Nanobody substitutions at the surface of glutathione S-transferase GST-6.0

The starting design is a 119-residue nanobody modelled against a mostly helical patch of glutathione S-transferase GST-6.0 from Alphaproteobacteria. All structures and binding effects described here are computed, not measured.

Target sequence: MAQYTLYCAPNTYAMCAHAVLEEVGADYTIHWVELFTDTPDPAFLAASPHCRTPALLGPDGTVFETGAVALYIAERHPGAGLVIPPDAPRRGTFLQWIHYLASTLQPDVIIQYHPEFYHSGPELQDALKDASMQRLSRVFATLEAALSEGPFFFGANPTVPDFILGTQTLWDVIFPGGDISRYPNITRHREALCQRSSVVNMLAQHHAETALRSGSNA

Starting nanobody: EVQLVESGGGLVQPGGSLRLSCAASNFFFMVYDMSWVRQAPGKGLEWVATIDFLGETKDYVDSVKGRFTISRDNAKKSLYLQMNSLRAEDTAVYYCAKPKLFRDEIDYRGQGTLVTVSS

Predicted structure:
């Protein structure tokens, strides 16, 4: 039995947790779930009260929330170097970036993809997307400055917040005008993260699962 | 804005060869599967070939198998179609197509390049 089971849907925040499992060389399996169904998998519902991905079944039980899952995996595999230790000088800013990405960036990214979670009317959905894009512009300016010495938050090697940011930057629509080129440091970050075998392996598995679900390229 | 620029089309005799190129810009090319589609005169769009983001898995419509080869160069952000043993029924405008991420639905296509196979 694998050490971890990741409840995962393609093209979701689960990509972050999946890439972290690959990066640490974990013994894991993917339990692919269907989102937005009237009949959710009972094991998935038990692990994720809102049927959102990622959710993780690990040695200590289940964990949900993207940032928590990523940090939990990374702290159990310290040899991978994804964590600033509690006594290290930069620990506070390490926690700051994890929570900034989870609490400040992610809500506005979700509005860009799923305004219907917040309102059923199309005009109010458009207004929500416009307002969230104004906040995203300021958020990306903050992240751009934070990555000025790059490529990653804490130097040449990634840590947990880099995986949280990098997997979202695959979604070009979250940038003003759909244009990441306004943010050269974030662009450099995305390119550096996507060269890692962990991210390449995660992307390959998400492409393969999406193809199976569509049946279009069998 | 996503840009896909096709080139390499032209007039060729039956049995001839052409190599199509597509230069991609303003999106993160290396994470997308990419496709060629074509539109013959008076017809709808027909899918021709798809290559996965790593360049390892390639799929073709039956009518071109063994004659066409799709390839990509992620460093040059370029997609290619080598077309050999061309037939009159291959006459079409050929488009480079970018899907939505992790989907097969076309998101963008270029202006196309005309291939005419005629004696």
């Amino acid at each position: 039995m694998a050490q971890y089971t990741l409840y995962c849907a393609p093209n979701t925040y689960a990509m972050c947790a999946h890439a972290v499992l690959e990066e640490v060389g974990a013994d894991y399996t993917i339990h692919w779930v269907e989102l937005f169904t009237d009949t959710p998998d009972p094991a998935f519902l038990a692990a994720s009260p809102h049927c959102r991905t990622p959710a993780l079944l690990g040695p200590d039980g289940t964990v949900f929330e993207t940032g928590a899952v990523a940090l939990y995996i990374a702290e159990r595999h310290p040899g991978a170097g994804l964590v600033i230790p509690p006594d290290a000088p930069r620990r506070g800013t390490f926690l700051q970036w994890i929570h900034y990405l989870a609490s400040t960036l992610q809500p506005d990214v979700i509005i860009q993809y799923h305004p219907e979670f917040y309102h059923s009317g199309p005009e109010l959905q458009d207004a929500l997307k416009d307002a969230s894009m104004q906040r995203l512009s300021r958020v990306f300016a903050t992240l751009e400055a934070a990555l000025s010495e790059g490529p990653f938050f804490f130097g040449a090697n990634p840590t947990v917040p880099d995986f949280i940011l990098g997997t979202q930057t695959l979604w070009d629509v979250i940038f003003p005008g759909g244009d990441i080129s306004r943010y050269p440091n974030i662009t450099r970050h995305r390119e550096a993260l996507c060269q890692r075998s962990s991210v390449v392996n995660m992307l390959a598995q998400h492409h393969a699962e999406t193809a199976l679900r569509s049946g279009s390229n069998a | 804005e996503v840009q896909l620029v096709e080139s390499g089309g032209g007039l060729v005799q039956p049995g001839g060869s052409l190599r199509l190129s597509c230069a991609a810009s303003n999106f993160f090319f290396m994470v997308y599967d990419m496709s060629w589609v074509r539109q013959a005169p008076g017809k709808g769009l027909e899918w021709v070939a798809t290559i996965d983001f790593l360049g390892e898995t390639k799929d073709y419509v039956d009518s071109v198998k063994g004659r066409f080869t799709i390839s990509r160069d992620n460093a040059k952000k370029s997609l290619y179609l080598q077309m050999n043993s061309l037939r009159a029924e291959d006459t079409a405008v050929y488009y480079c197509a970018k899907p939505k991420l992790f989907r097969d639905e076309i998101d963008y296509r270029g202006q196309g390049t005309l291939v005419t196979v005629s004696s």

Numbering runs sequentially along each chain, and every substitution is in the nanobody. In CDR1, Phe28 rests against target Leu170, Arg190, Glu191 and Cys194, while Met30 and Val31 add smaller contacts. In CDR2, Phe53 lies along target Val200, Leu203, Ala204 and His207, with Leu54 beside it. In CDR3, Leu101 meets target Leu170, and Phe102 sits among target Asn11, Met15, Leu203, His206, His207 and Thr210.

Is p.Phe28Tyr + p.Tyr32Arg + p.Leu54Ile predicted to help or hurt binding?

Result: It hurts badly. Beforehand, Phe28 makes broad contact, Tyr32 grazes target Leu170 and Asp172, and Leu54 leans on target Val200. The variant has no reliable placement, and the added hydroxyl, new charge and altered branching cannot be judged separately.

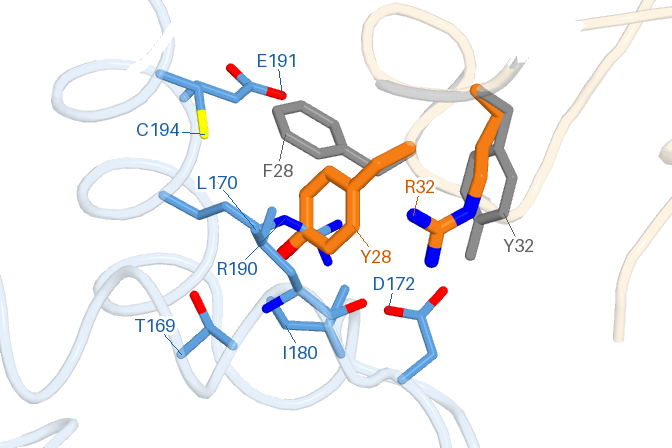
The substitutions p.Phe28Tyr + p.Tyr32Arg are overlaid on the earlier pose, with old side chains gray, new ones orange, and target residues including Leu170, Asp172 and Arg190 blue. Each close-up shows one of several predicted models, with close polar atoms joined by dashes; a bond that most other predictions lack is treated as absent in the text.

Which direction does predicted affinity move with p.Val31Gln?

Result: Sharply downward. Val31 touches target Leu170 and Leu203, and its backbone hydrogen-bonds to target His207. Glutamine yields no dependable pose, probably because a longer, polar side chain fits poorly against two leucines.

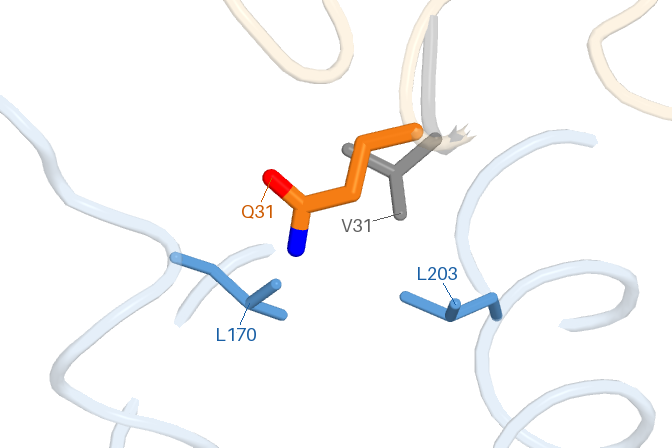
The p.Val31Gln variant is overlaid on the earlier pose beside target Leu170 and Leu203.

Can p.Leu101Ile be regarded as beneficial for modelled engagement of the target?

Result: No, it is highly detrimental. Leucine rests on target Leu170, whereas isoleucine leaves the nanobody's position uncertain. The two are alike in size and hydrophobicity, so shape is the likely issue: isoleucine branches closer to the backbone.

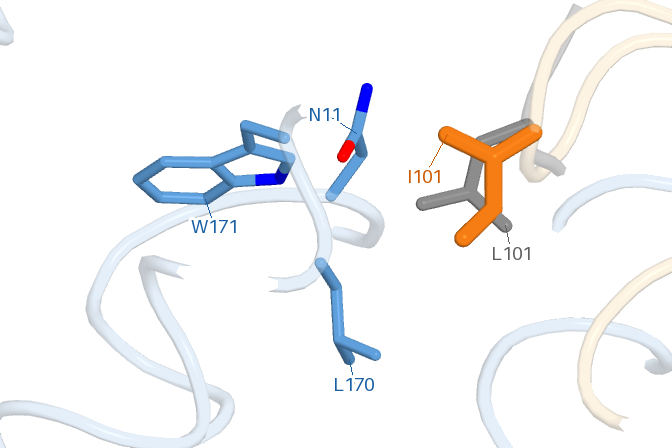
Target Asn11, Leu170 and Trp171 appear around p.Leu101Ile.

Does p.Phe28Lys help or hurt computed binding?

Result: It hurts greatly, and no trustworthy pose emerges. The phenyl ring covers target Leu170 and Cys194 and lies against target Arg190 and Glu191. Flexible, charged lysine presumably cannot replace that flat nonpolar surface, even with a glutamate nearby.

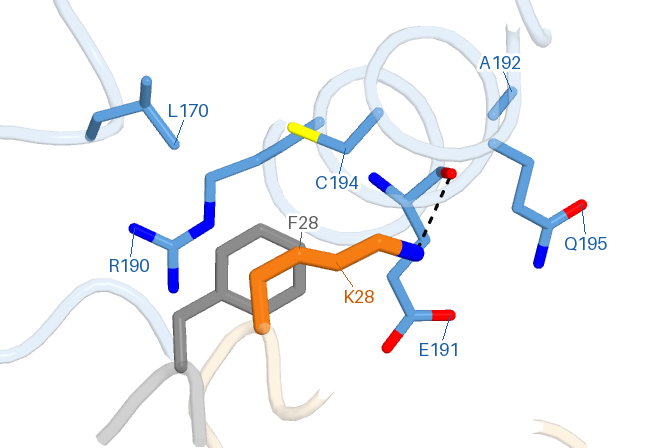
The substitution p.Phe28Lys is shown with target Leu170, Arg190, Glu191 and Cys194.

Which way does expected affinity go with p.Asp33Thr + p.Phe53Ile + p.Phe102His?

Result: Far downward. Asp33 only brushes target His207, but both phenylalanines make extensive contacts, including target Leu203 and His207. The variant cannot be placed with confidence. Losing those phenyl rings is a plausible cause, though no substitution is isolated.

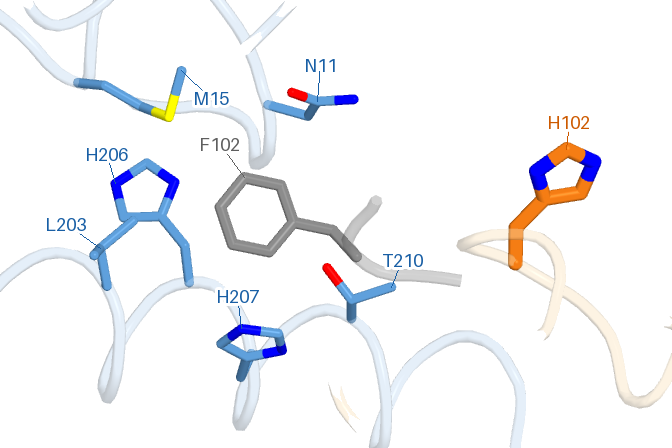
An overlay on the earlier pose shows p.Phe102His among target Met15, Leu203, His206 and His207.

Is p.Phe102Leu beneficial for predicted engagement?

Result: Yes, and it becomes the best design so far. Leucine keeps the contacts with target Asn11, His206 and His207 and the backbone hydrogen bond to target Thr210, but gives up packing against target Met15, Leu203 and Thr210. The nanobody's Leu101 gains a backbone hydrogen bond to target Asn11, suggesting that the smaller side chain lets the loop settle differently.

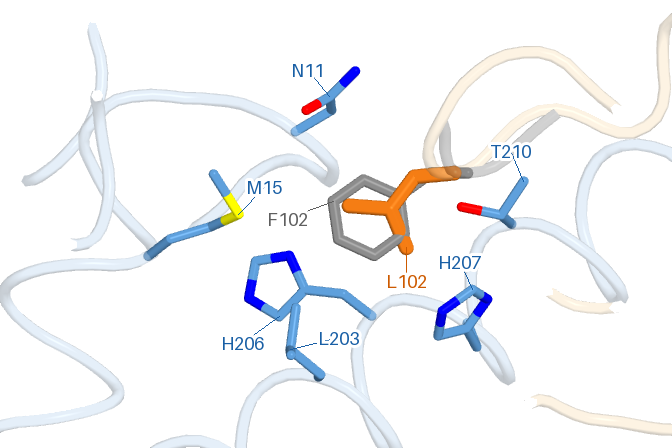
Target Asn11, Met15, His206, His207 and Thr210 surround p.Phe102Leu.

Does p.Leu101Val help or hurt modelled binding?

Result: It hurts severely. Leu101 contacts target Leu170 and bonds through its backbone to target Asn11, while valine gives no reliable arrangement. Like isoleucine, valine branches near the backbone, which may keep it from filling the same space.

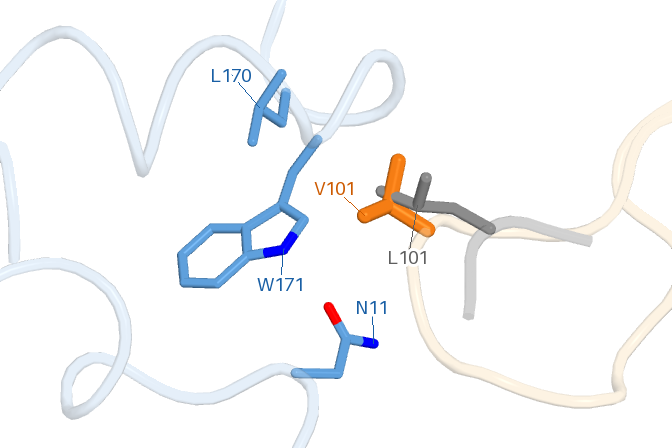
The substitution p.Leu101Val appears beside target Asn11, Leu170 and Trp171.

In which direction does p.Asp33Asn shift computed affinity?

Result: Upward, and it is carried forward alongside Leu102. Aspartate simply lies against target His207, while asparagine keeps that contact and adds a hydrogen bond. A neutral amide of nearly the same size seems a better partner for this histidine.

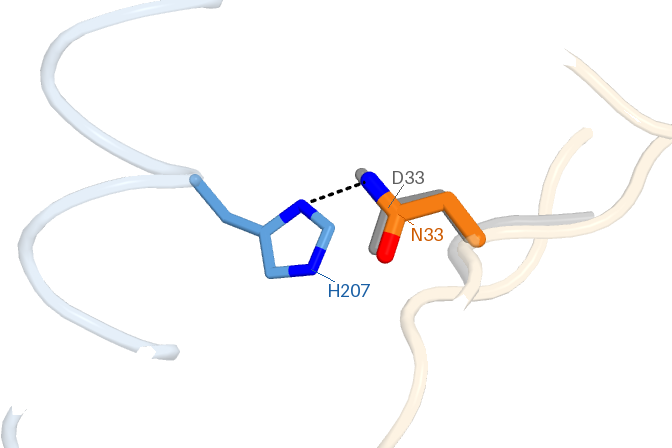
The substitution p.Asp33Asn is drawn with target His207.

Can p.Phe53Tyr be expected to benefit binding?

Result: No, it is strongly detrimental. Phe53 covers target Val200, Leu203, Ala204 and His207, and tyrosine leaves no convincing pose. Its hydroxyl may be crowded or deprived of water on this largely nonpolar helix face.

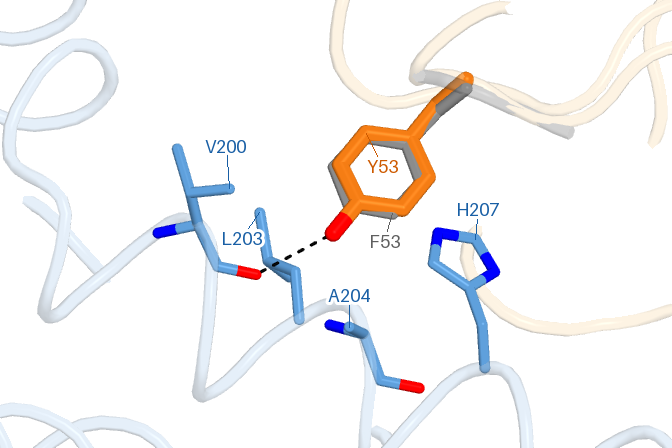
Target Val200, Leu203, Ala204 and His207 flank p.Phe53Tyr.

Does p.Asn33His + p.Leu102Phe + p.Arg103Gly help or hurt predicted binding?

Result: Neither, so the best design so far stands. His33 touches target His207 without the hydrogen bond, and Phe102 regains packing against target Met15, Leu203 and Thr210. Arg103 skims target Asn11 and Thr210, and glycine only the latter. The nanobody's Leu101 loses its bond to target Asn11 and its contact with target Leu170. Gains and losses may roughly cancel.

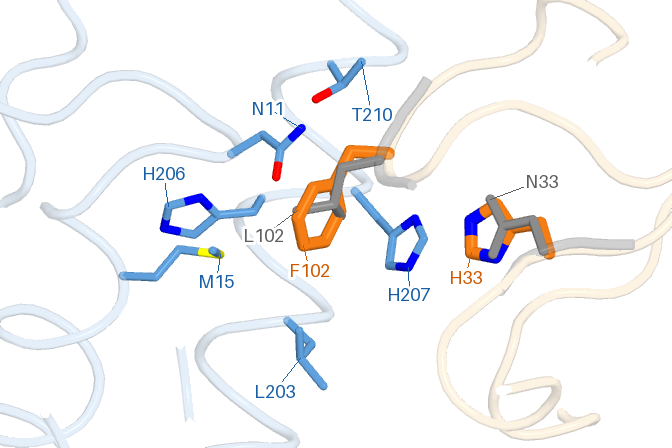
The substitutions p.Asn33His + p.Leu102Phe appear with target Met15, Leu203, His207 and Thr210.

Where does modelled affinity move with p.Phe28Tyr + p.Leu101Thr + p.Arg103Lys?

Result: Steeply downward, with no dependable placement. Phe28 and Leu101 both press on target Leu170, whereas Arg103 is peripheral. Threonine's early branching echoes the other poor replacements for Leu101, but tyrosine or lysine could also contribute.

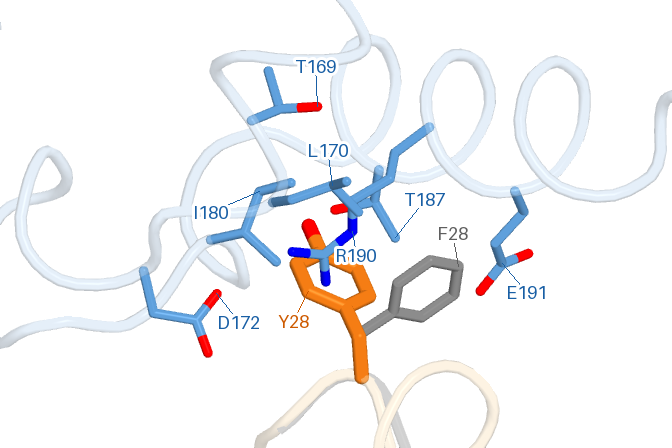
Laid onto the earlier pose, p.Phe28Tyr is shown near target Leu170, Arg190 and Glu191.

Can p.Phe28Tyr + p.Asn33His + p.Leu101Asn be counted as beneficial for computed engagement?

Result: No, it is very detrimental. It replaces two hydrophobic partners of target Leu170 and the amide bonded to target His207, and the new contacts are uncertain. Every trial containing Tyr28 fares poorly, but none tests it alone.

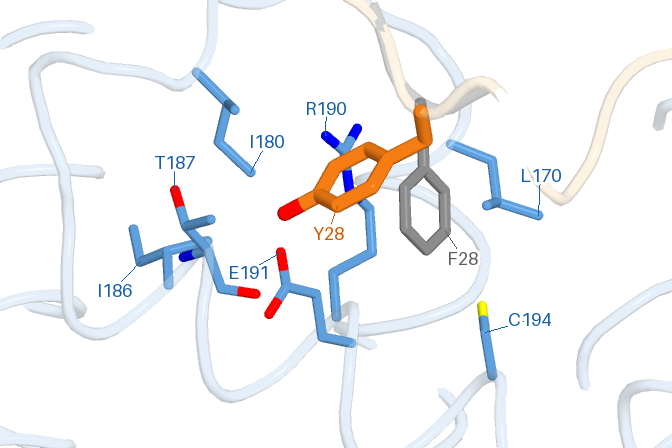
Target Leu170, Ile180, Arg190 and Cys194 are drawn around p.Phe28Tyr, superimposed on the earlier pose.

Is p.Leu102Phe + p.Arg103Gly + p.Asp104Ser expected to help or hurt binding?

Result: It helps, and all three enter the best design so far. Phe102 recovers its packing against target Met15, Leu203 and Thr210, while Gly103 just grazes target Thr210. Ser104 has no stable contact where aspartate hydrogen-bonds to target Ser214, and the nanobody's Leu101 loses its bond to target Asn11. Contacts alone do not explain the gain. This variant differs from the earlier neutral combination only in having Asn33 and Ser104, so either or both may matter.

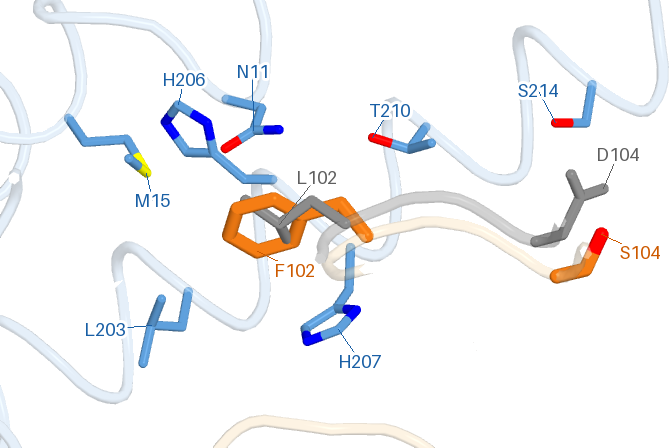
The substitutions p.Leu102Phe + p.Asp104Ser are shown with target Met15, Leu203, Thr210 and Ser214.

Which direction does predicted affinity take with p.Phe102Leu in this background?

Result: Downward, so phenylalanine stays. Leucine gives up packing against target Leu203 and Thr210, though the backbone bond to the latter holds. Hydrogen bonds form from Leu101 to target Asn11 and from Ser104 to target Ser214, apparently without compensating. The same substitution is favorable earlier, so its effect seems to depend on nanobody positions 33, 103 or 104.

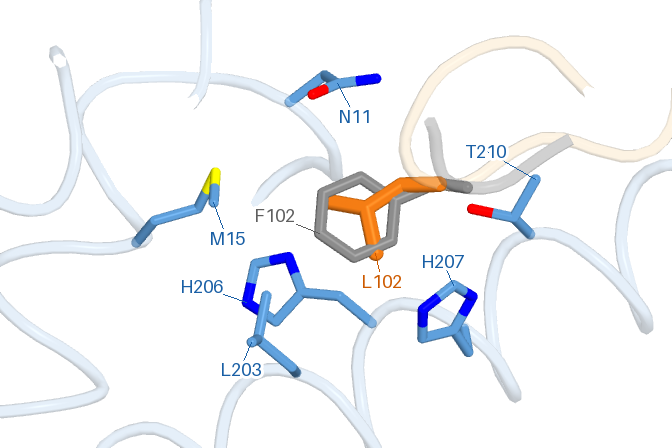
The substitution p.Phe102Leu sits among target Asn11, Met15, Leu203 and Thr210.

Is p.Phe27Lys + p.Phe53Thr + p.Phe102His beneficial for modelled binding?

Result: No, it is deeply detrimental, and the pose is unresolved. Phe27 has only glancing contact with target Asp172, but Phe53 and Phe102 both cover target Leu203 and His207. Making them smaller and more polar probably costs most, although the effects are not separated.

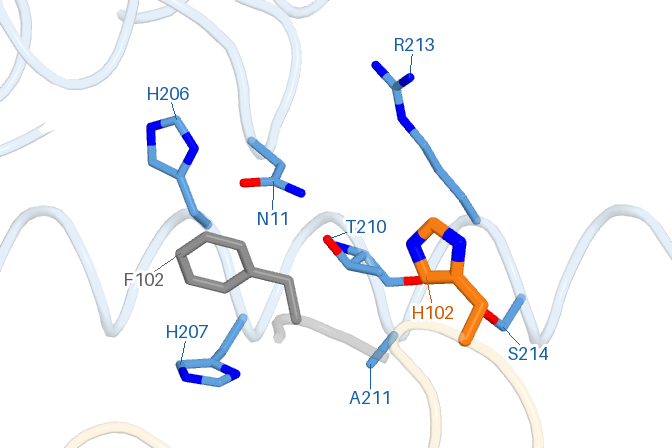
The earlier pose carries an overlay of p.Phe102His near target Asn11, His206, His207 and Thr210.

Does p.Phe102Ser help or hurt computed affinity?

Result: It hurts a great deal. Phenylalanine spans the site from target Asn11 and Met15 to the helix bearing target His207. Serine gives no credible pose, likely being too small and polar to fill that space.

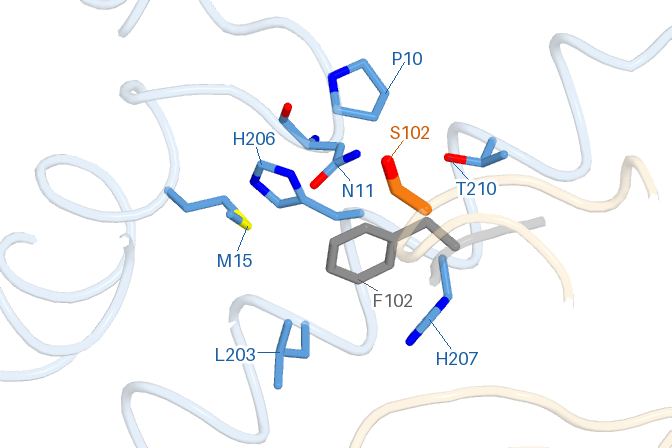
Target Asn11, Met15, Leu203 and His207 frame p.Phe102Ser.

The best design overall carries p.Asp33Asn + p.Arg103Gly + p.Asp104Ser. It is predicted to bind far better than the start, with moderate confidence in its modelled interface.

Final nanobody: EVQLVESGGGLVQPGGSLRLSCAASNFFFMVYNMSWVRQAPGKGLEWVATIDFLGETKDYVDSVKGRFTISRDNAKKSLYLQMNSLRAEDTAVYYCAKPKLFGSEIDYRGQGTLVTVSS

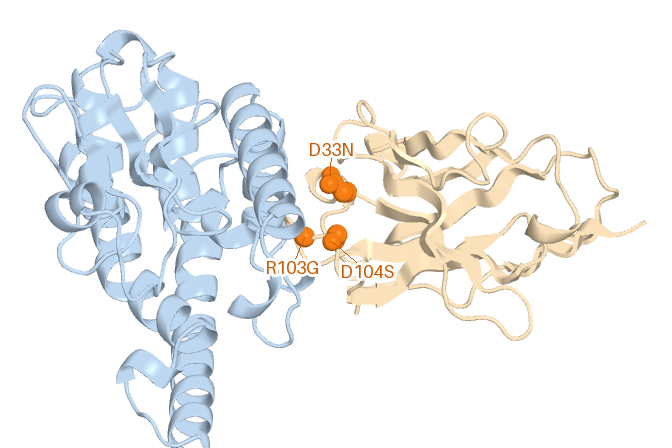
The whole final complex shows the target pale blue and the nanobody pale orange, with p.Asp33Asn + p.Arg103Gly + p.Asp104Ser as orange spheres.

What does this target want from a binder?

The predictions favor a hydrophobic interface carried by nanobody Phe28, Val31, Phe53, Leu54 and Phe102. That means a phenyl ring at 28 against target Leu170 and Cys194, a small nonpolar side chain at 31, and a phenyl ring at 53 with an aliphatic neighbor over target Val200. Position 102 needs hydrophobic bulk, with phenylalanine preferred to leucine in the final background. A neutral amide at 33 suits target His207, while Gly103 and Ser104 are supported only in combination. Leucine is best retained at 101, although it is not among the final design's main contacts. The predictions disfavor early branching there, a hydroxyl on the ring at 53, and polar or charged replacements at 28, 31 and 102.